Nanobody design against a Klebsiella pneumoniae ParE-like toxin

The target is a ParE-like toxin domain-containing protein from Klebsiella pneumoniae, possibly just one domain of it. Its site combines a helical stretch (His78, Glu79, Asn82, Asn83, Leu85 and Trp86) with strand residues Lys55 and Arg63 and loop residues including Lys39, His42, Val43 and Lys44. All structures and binding outcomes here are computed predictions, not laboratory measurements.

Target sequence: MKPVVLMPGLYAPRSAPRACQKKAQEPVRRFRQGARNYKALHVKGKHRCGRAWMKINIGDNWRLLSRNSGVDWELLTHERYNNELWK

Starting nanobody: QVQLQESGGGLVQAGGSLRLSCATSTHKHSIIDIAWFRQAPGKEREFVAVLRVSEDKTDYANSVKNRFTISRDNAKNTVYLQMNSLKPEDTAVYYCAAMGIVISYNGPYIILNWGQGTQVTVSS

Modelled complex:
């Protein structure tokens, strides 16, 4: 199933509620303008070729995850996010 | 190194309760998150619950919310998963996992450590 592209470099599952899709865009814009609104995730083994994992919370049940130092962002449920982070 | 040892698994009838324990034995790393995952046969390991120690906050998978409770006993260095209203779908090997901080030359980073797992079987 193809993801929805909410803006260049921001992807969401089609099942994500429209309100969450909307809420996800402003934090990415602020990040690109230099905001430090993310948490860096320096888990051993997840840094490859200068790529850092980063997270931004969207309420209690959604997360923005970047696996490449904020170049691309994926909107994930908190469950999917935890499955990926602890892998 | 964080060492994790799960216990408390077993066979229980549907509707019953079970309490899993995860003993943490470390004074070398600061634990920042402790979580429970589970893996049923033929399925991928999946998130169940997490306790974020520094924020004293919890998060749960939707399928276990309001039935399972993660908690910590500071005096015993033990984390628990209280499982109520168990269903056959909860049958799995349950794993305790921890994220610890390690101070290094390039700054602090997080290491993941896993327990060996404990079997929970819920009969109908």
């Amino acid at each position: 199933m193809k993801p929805v592209v909410l803006m260049p470099g921001l992807y969401a599952p089609r099942s994500a509620p429209r309100a969450c899709q909307k809420k996800a865009q402003e934090p990415v814009r602020r990040f690109r303008q230099g905001a430090r609104n993310y948490k860096a995730l320096h888990v051993k083994g997840k840094h490859r070729c200068g790529r850092a994992w980063m997270k931004i919370n969207i309420g209690d049940n959604w997360r923005l995850l970047s696996r490449n130092s904020g170049v691309d962002w994926e909107l994930l449920t908190h469950e999917r996010y935890n499955n990926e982070l602890w892998k | 190194q964080v060492q994790l040892q799960e216990s408390g698994g077993g066979l229980v009838q549907a509707g019953g309760s079970l309490r899993l324990s995860c003993a943490t034995s470390t004074h070398k790393h600061s634990i920042i998150d402790i979580a429970w995952f589970r893996q049923a046969p033929g399925k991928e390991r999946e998130f169940v619950a997490v306790l974020r120690v520094s924020e004293d906050k919890t998060d749960y998978a939707n399928s276990v919310k309001n039935r399972f409770t993660i908690s910590r006993d500071n005096a015993k260095n033990t984390v628990y998963l209280q499982m109520n209203s168990l269903k056959p779908e909860d049958t799995a090997v349950y794993y305790c996992a921890a994220m610890g901080i390690v101070i290094s030359y390039n700054g602090p980073y997080i290491i993941l450590n896993w327990g060996q797992g404990t079997q929970v079987t819920v009969s109908s």

Numbering is sequential along each chain, with no antibody scheme. Initially, the nanobody's Asp33, Ala35, Phe37, Ala97, Met99, Leu112 and Trp114 surround the target's Trp86. CDR2 faces the target's Lys39 and Arg63, and nearby framework residues meet the helical stretch. Every swap is in the nanobody, and each mutant is compared with the parent sequence, the best design up to that point.

1. A98L, in CDR3, brings a large predicted loss. Ala98 only grazes the target's Trp86, and with leucine no reliable complex is modelled. Its neighbours Ala97 and Met99 both lie against that ring, so the extra bulk may distort their stretch of backbone.

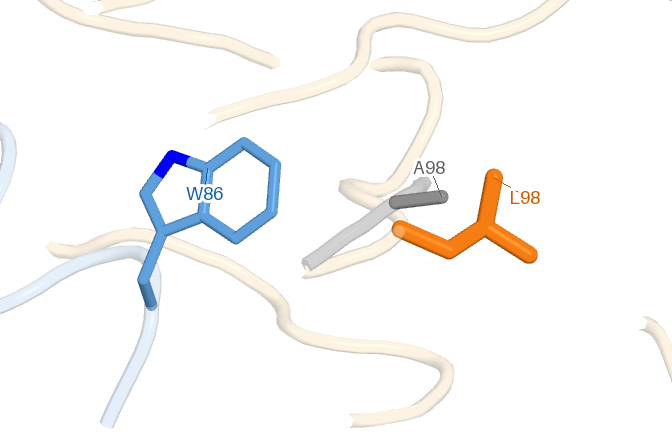
A98L beside the target's Trp86, overlaid on the parent's pose, with the old side chain gray, the new one orange and target residues blue. These views use one predicted model apiece and draw its polar contacts as dashes; only those that persist from model to model count as bonds in the text.

2. D59Q in CDR2 with Y109R in CDR3 is expected to hurt badly, and leaves the docking uncertain. Asp59 forms a salt bridge with the target's Arg63 and hydrogen-bonds to its His78, while Tyr109 rests against its Lys44. Glutamine gives up the negative charge and arginine brings a positive one near a lysine, so either could be responsible.

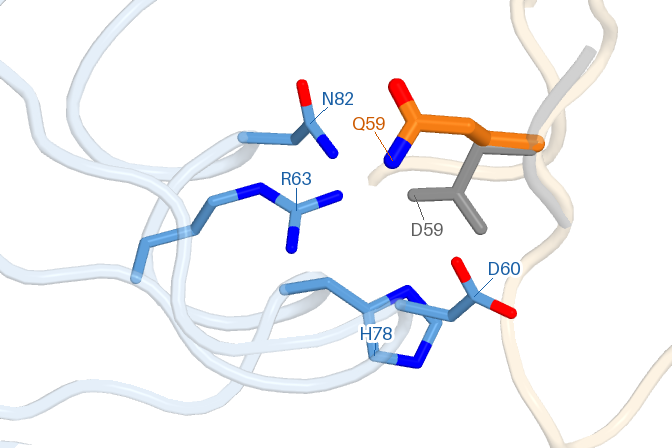
D59Q overlaid on the parent's pose, with the target's Asp60, Arg63, His78 and Asn82.

3. L112F, in CDR3, gives a predicted gain. Leucine touches the target's Trp86, whereas phenylalanine also reaches Val43 and Leu85, probably because its broad ring covers more of this hydrophobic patch. The nanobody's Ile110 also picks up the target's Leu41, and its Tyr60 gains a backbone hydrogen bond to His78. This mutant becomes the parent sequence.

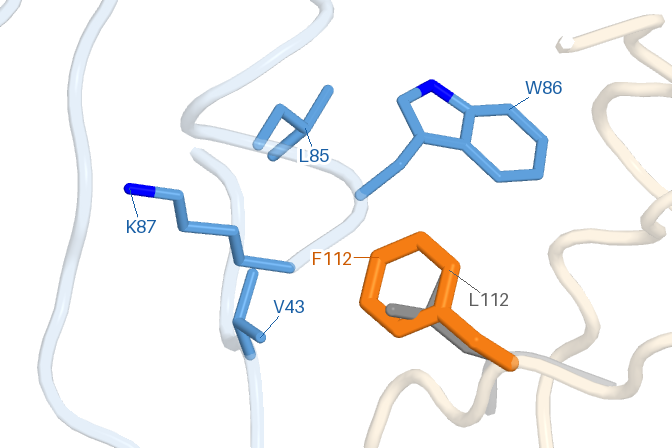
L112F with the target's Val43, Leu85, Trp86 and Lys87.

4. Combining A35L in CDR1 with R52E in CDR2 produces a large predicted loss, with no dependable binding mode. Arg52 sits near the target's Lys39 and Lys55, so an acid there looks electrostatically sensible. Ala35, however, lies directly against the target's Trp86, where leucine may leave too little room for the ring.

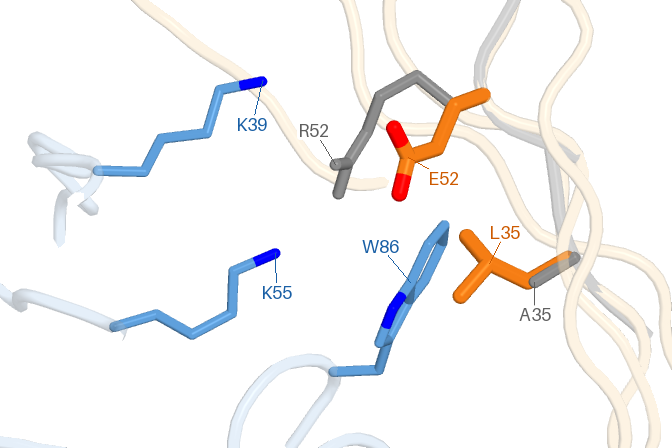
R52E and A35L overlaid on the parent's pose, with the target's Lys39, Lys55 and Trp86.

5. P108T and Y109L, both in CDR3, are together expected to help. Neither new residue holds a steady target contact, and Tyr109's packing on Lys44 is gone. The nanobody's Glu55 gains a salt bridge to the target's Lys55 and its Ile101 meets His42, while Ile110 loses Leu41 and its backbone hydrogen bonds to His42 and Lys44. The loop may be resettling, but the contacts do not clearly explain the gain. Both swaps are carried forward.

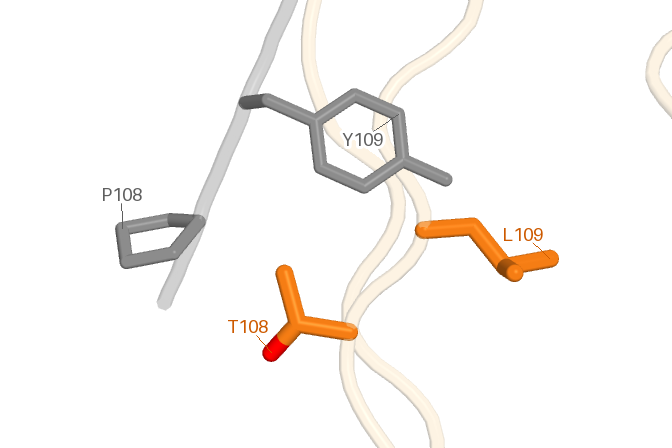
Y109L and P108T, with the old binder overlaid on the new pose and no target residue close enough to draw.

6. D33V in CDR1 plus A98I in CDR3 is expected to hurt severely. Asp33 lies against the target's Trp86 and Ala98 skims it, but the mutant cannot be placed with confidence. Crowding at 98 is plausible again, though losing an acid near a basic surface could also matter.

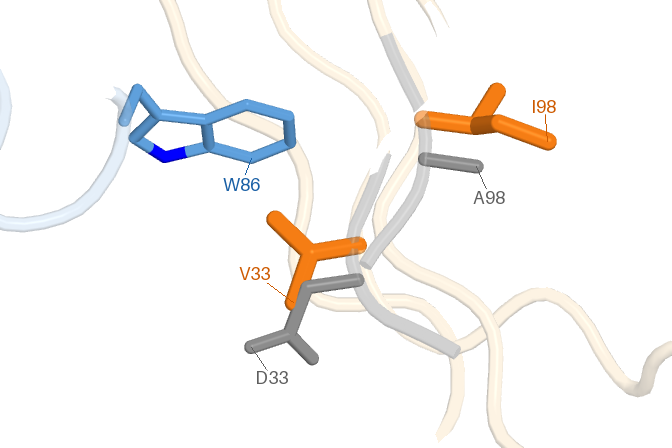
D33V and A98I with the target's Trp86.

7. With A97K and F112Y in CDR3, the result is a predicted loss. Lys97 keeps alanine's contact with the target's Trp86 and adds a hydrogen bond to its backbone, but Tyr112 loses phenylalanine's hold on that ring. Nanobody residues 108 and 109 engage the target's His42 to Lys44, while Ile101 leaves His42. The new contacts apparently do not make up for the lost packing.

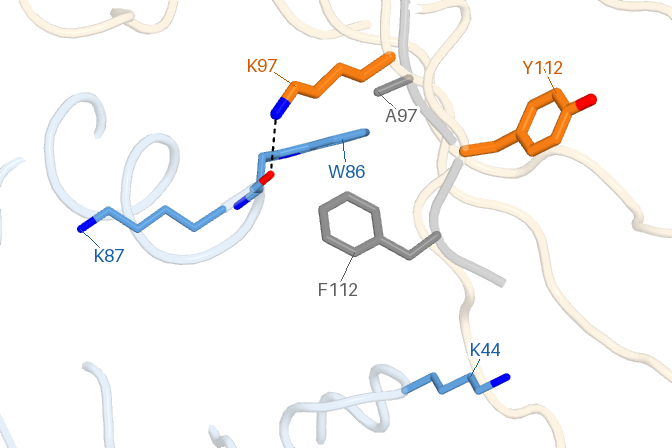
A97K and F112Y with the target's Lys44, Trp86 and Lys87.

8. D33R in CDR1 and F112E in CDR3 lead to a steep predicted loss. Arg33 still touches the target's Trp86 and hydrogen-bonds to the His42 backbone, while Glu112 leaves Trp86 for a salt bridge with Lys44. The nanobody's Met99 also loses Leu85, and its Glu55 loses Lys55. Reduced hydrophobic cover and a positive charge facing a basic surface may both contribute.

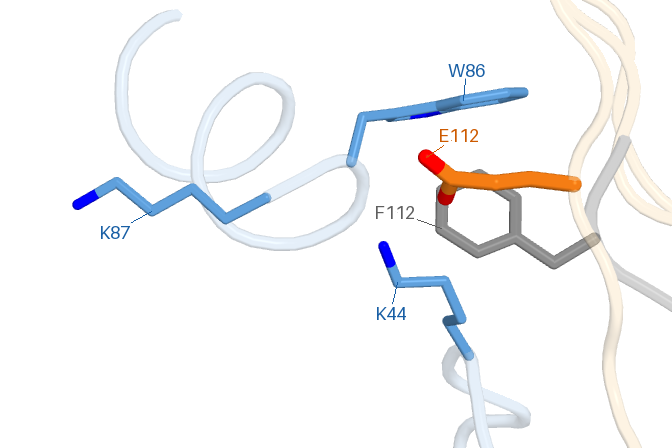
F112E with the target's Lys44, Trp86 and Lys87.

9. D59F in CDR2 with A98E in CDR3 is expected to hurt greatly, and no convincing complex emerges. Phenylalanine cannot reproduce Asp59's salt bridge to the target's Arg63 or its hydrogen bonds to His78 and Asn82. Glutamate adds length and charge where Ala98 just brushes Trp86, so the effects cannot be separated.

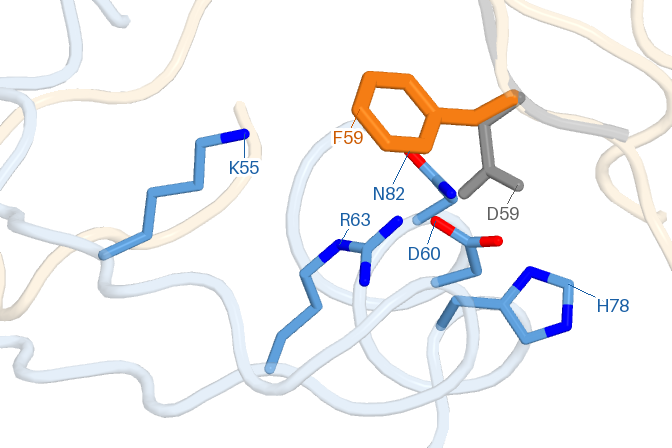
D59F overlaid on the parent's pose, with the target's Lys55, Asp60, Arg63, His78 and Asn82.

10. The CDR2 pair R52E and V53S yields a predicted gain. Arg52 faces like charges on the target's Lys55 and Arg63, whereas Glu52 forms salt bridges with Lys39 and Lys55. The nanobody's Asp33 also pairs with Lys39, although Glu55 loses its bridge to Lys55. Position 53 has no steady contact either way, so charge reversal is the likelier cause, which also casts suspicion on A35L in mutant 4. Both swaps join the parent sequence.

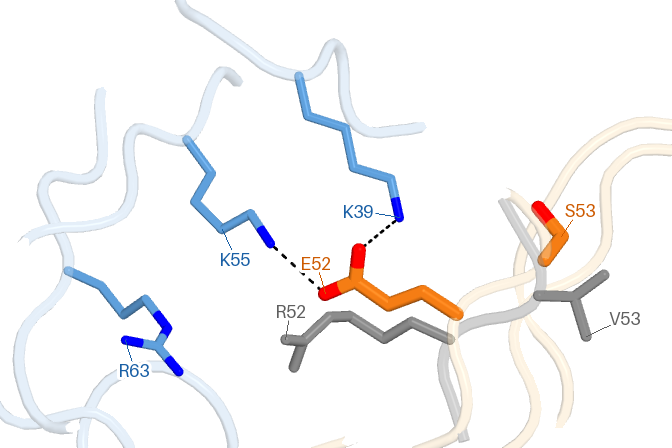
R52E and V53S with the target's Lys39, Lys55 and Arg63.

11. I34F in CDR1 together with M99I in CDR3 is expected to hurt. Position 34 hardly meets the target's Trp86 before or after. Met99 spans the target's His42, Leu85 and Trp86, and isoleucine trades Leu85 for Val43, while the nanobody's Ile110 lets go of Lys44. A shorter, branched side chain may fit this surface less well.

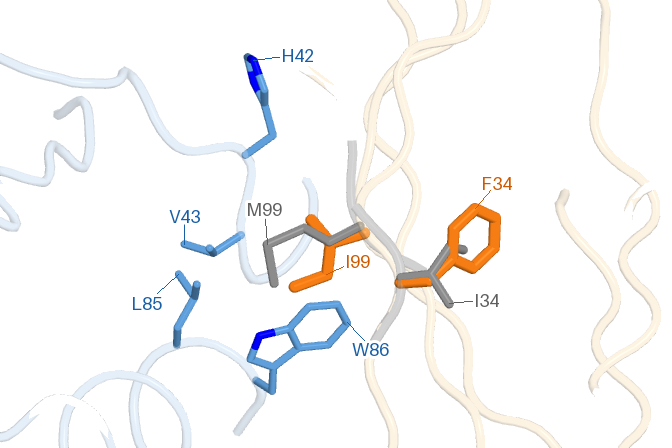
M99I and I34F with the target's His42, Val43, Leu85 and Trp86.

12. Pairing M99I with I111P in CDR3 causes a large predicted loss, with no trustworthy docking. Ile111 has no lasting target contact, but proline removes a backbone NH and restricts the chain. That could misplace the neighbouring Ile110 and Phe112, on top of changing Met99's fit against the target's His42, Leu85 and Trp86.

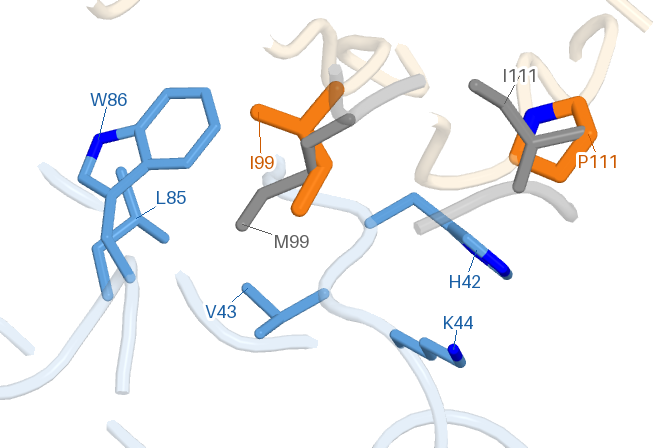
M99I and I111P with the target's His42, Val43, Lys44, Leu85 and Trp86.

13. M99I with F112P, also in CDR3, is expected to hurt substantially. Ile99 keeps the target's Leu85 and Trp86 but exchanges His42 for Val43. Pro112 keeps Trp86 but loses the Lys44 contact that phenylalanine makes in this parent, and the nanobody's Leu109 meets Lys44 instead. Both new side chains are shorter, and probably enclose the tryptophan less fully.

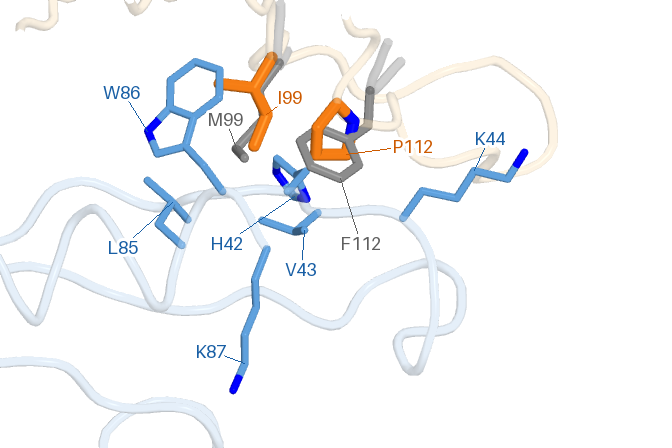
M99I and F112P with the target's His42, Val43, Lys44, Leu85, Trp86 and Lys87.

14. F112R alone leaves predicted binding about the same. Arginine loses the target's Lys44 but still lies against Trp86, and hydrogen-bonds to the backbone of Leu85 and Lys87. Its long chain and flat guanidinium group seem able to stand in for a ring. The parent sequence keeps Phe112.

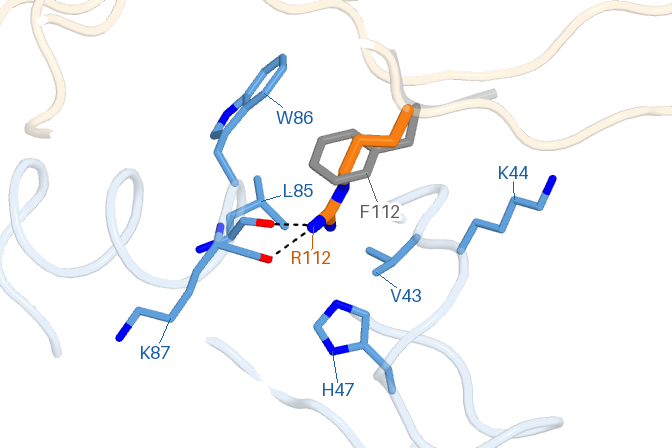
F112R with the target's Val43, Lys44, His47, Leu85, Trp86 and Lys87.

15. I34F in CDR1 with I110S in CDR3 makes little predicted difference, and is not kept. Serine touches the target's Lys44 as isoleucine does, position 34 stays marginal, and the nanobody's Val50 gains contact with Trp86. Since Phe34 is tolerated here, M99I becomes the likelier source of the loss in mutant 11.

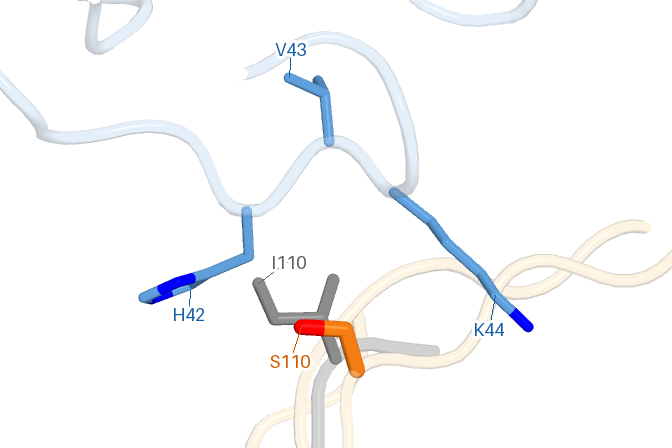
I110S with the target's His42, Val43 and Lys44.

16. F112P on its own is a predicted loss. Proline still touches the target's Trp86 but not Lys44. Elsewhere the nanobody's Asp33, Ile101 and Ile110 lose Lys39, His42 and Lys44 respectively, although Ala61 gains Glu79, suggesting that the fit shifts more widely. The drop is smaller than in mutant 13, implying a further cost from M99I.

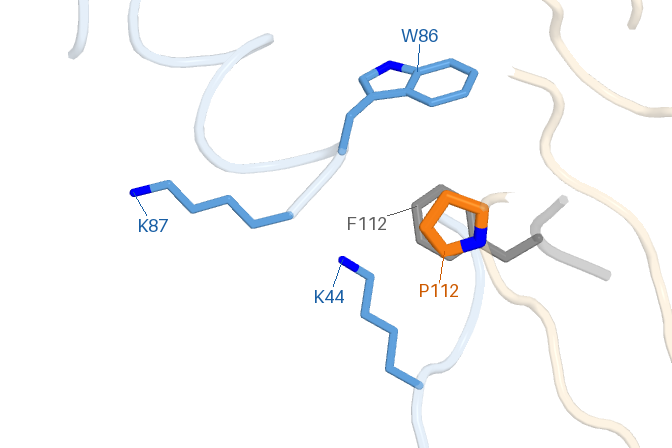
F112P with the target's Lys44, Trp86 and Lys87.

17. E52V in CDR2 and M99D in CDR3 are expected to hurt heavily, and the complex is no longer well defined. Valine cannot make Glu52's salt bridges to the target's Lys39 and Lys55. Aspartate puts a short, charged group where methionine covers His42, Leu85 and Trp86. Either change could account for the result.

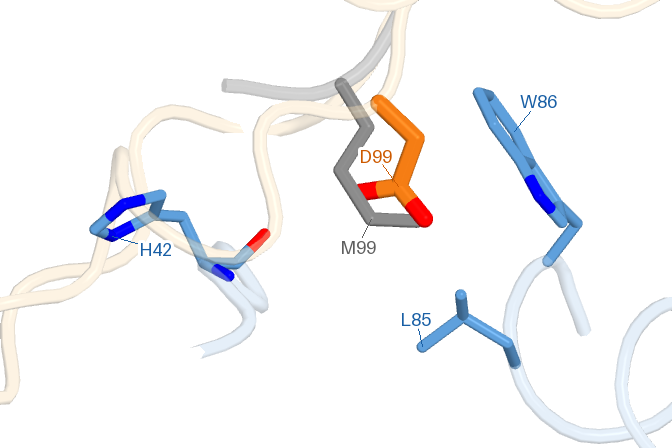
M99D overlaid on the parent's pose, with the target's His42, Leu85 and Trp86.

18. For M99A with F112P in CDR3, the predicted loss is large. Both residues retain only the target's Trp86, giving up His42, Leu85 and Lys44. The nanobody's Ile101 and Ile110 also lose their contacts, although Ser54 gains a hydrogen bond to Lys39. This is worse than F112P alone, which suggests that methionine's reach matters.

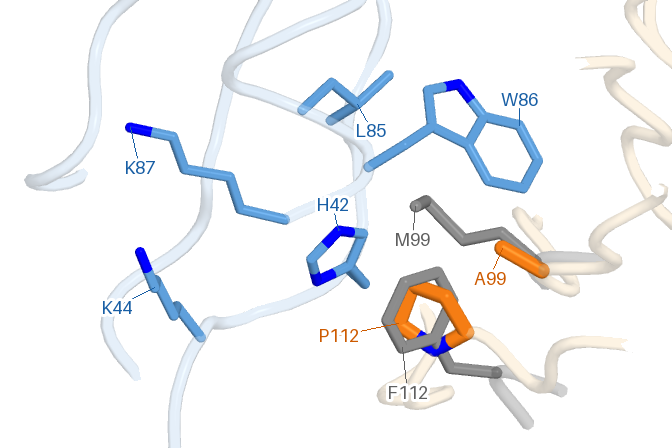
M99A and F112P with the target's His42, Lys44, Leu85, Trp86 and Lys87.

19. A98V and I110T, in CDR3, leave the prediction essentially unchanged, and neither is kept. Valine skims the target's Trp86 as alanine does, and threonine preserves the contact with Lys44. Position 98 therefore seems to accept a little extra bulk, though less than leucine brings.

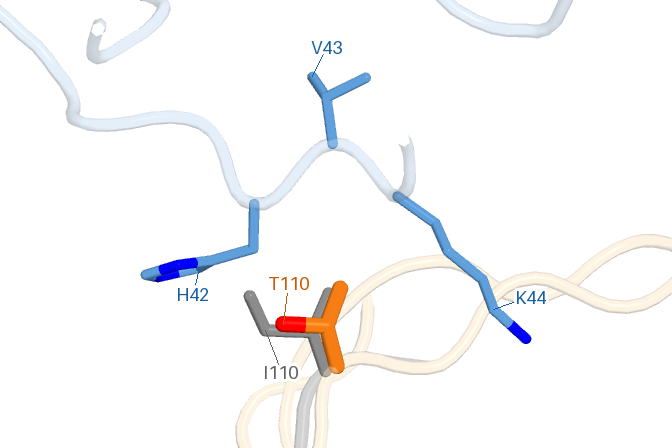
I110T with the target's His42, Val43 and Lys44.

The best design is mutant 10, which carries R52E, V53S, P108T, Y109L and L112F. Its interface is confidently modelled, and its predicted binding is far better than that of the starting nanobody.

Final nanobody: QVQLQESGGGLVQAGGSLRLSCATSTHKHSIIDIAWFRQAPGKEREFVAVLESSEDKTDYANSVKNRFTISRDNAKNTVYLQMNSLKPEDTAVYYCAAMGIVISYNGTLIIFNWGQGTQVTVSS

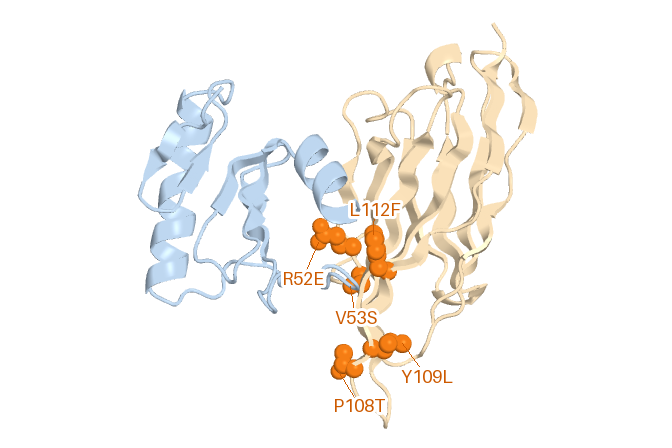
The whole final complex, with the target pale blue, the nanobody pale orange and side chains that differ from the start as orange spheres.

The predictions favor, above all, a close-fitting pocket for the target's Trp86. The nanobody builds it from small alanines at 35 and 97, aromatic Phe37 and Trp114, and a long, flexible Met99 that also reaches His42 and Leu85. Position 112 does best with a large, flat-ended side chain against the ring, with phenylalanine beating leucine and arginine doing about as well.

Around the pocket, the predictions favor acids facing the target's basic residues: Asp33 and Glu52 for Lys39, Glu52 for Lys55, and Asp59 for Arg63. The nanobody's Phe47, Asp59, Tyr60 and Asn62 hold the helical stretch from His78 to Asn83. Position 110 appears permissive, touching Lys44 as isoleucine, serine or threonine.

The clearest things to avoid are leucine at 98, where alanine or valine fits, proline at 112, and shorter replacements for Met99. Extra bulk at 35, proline at 111 and removal of the acids at 33, 52 or 59 also look unfavorable, though that evidence comes from paired swaps.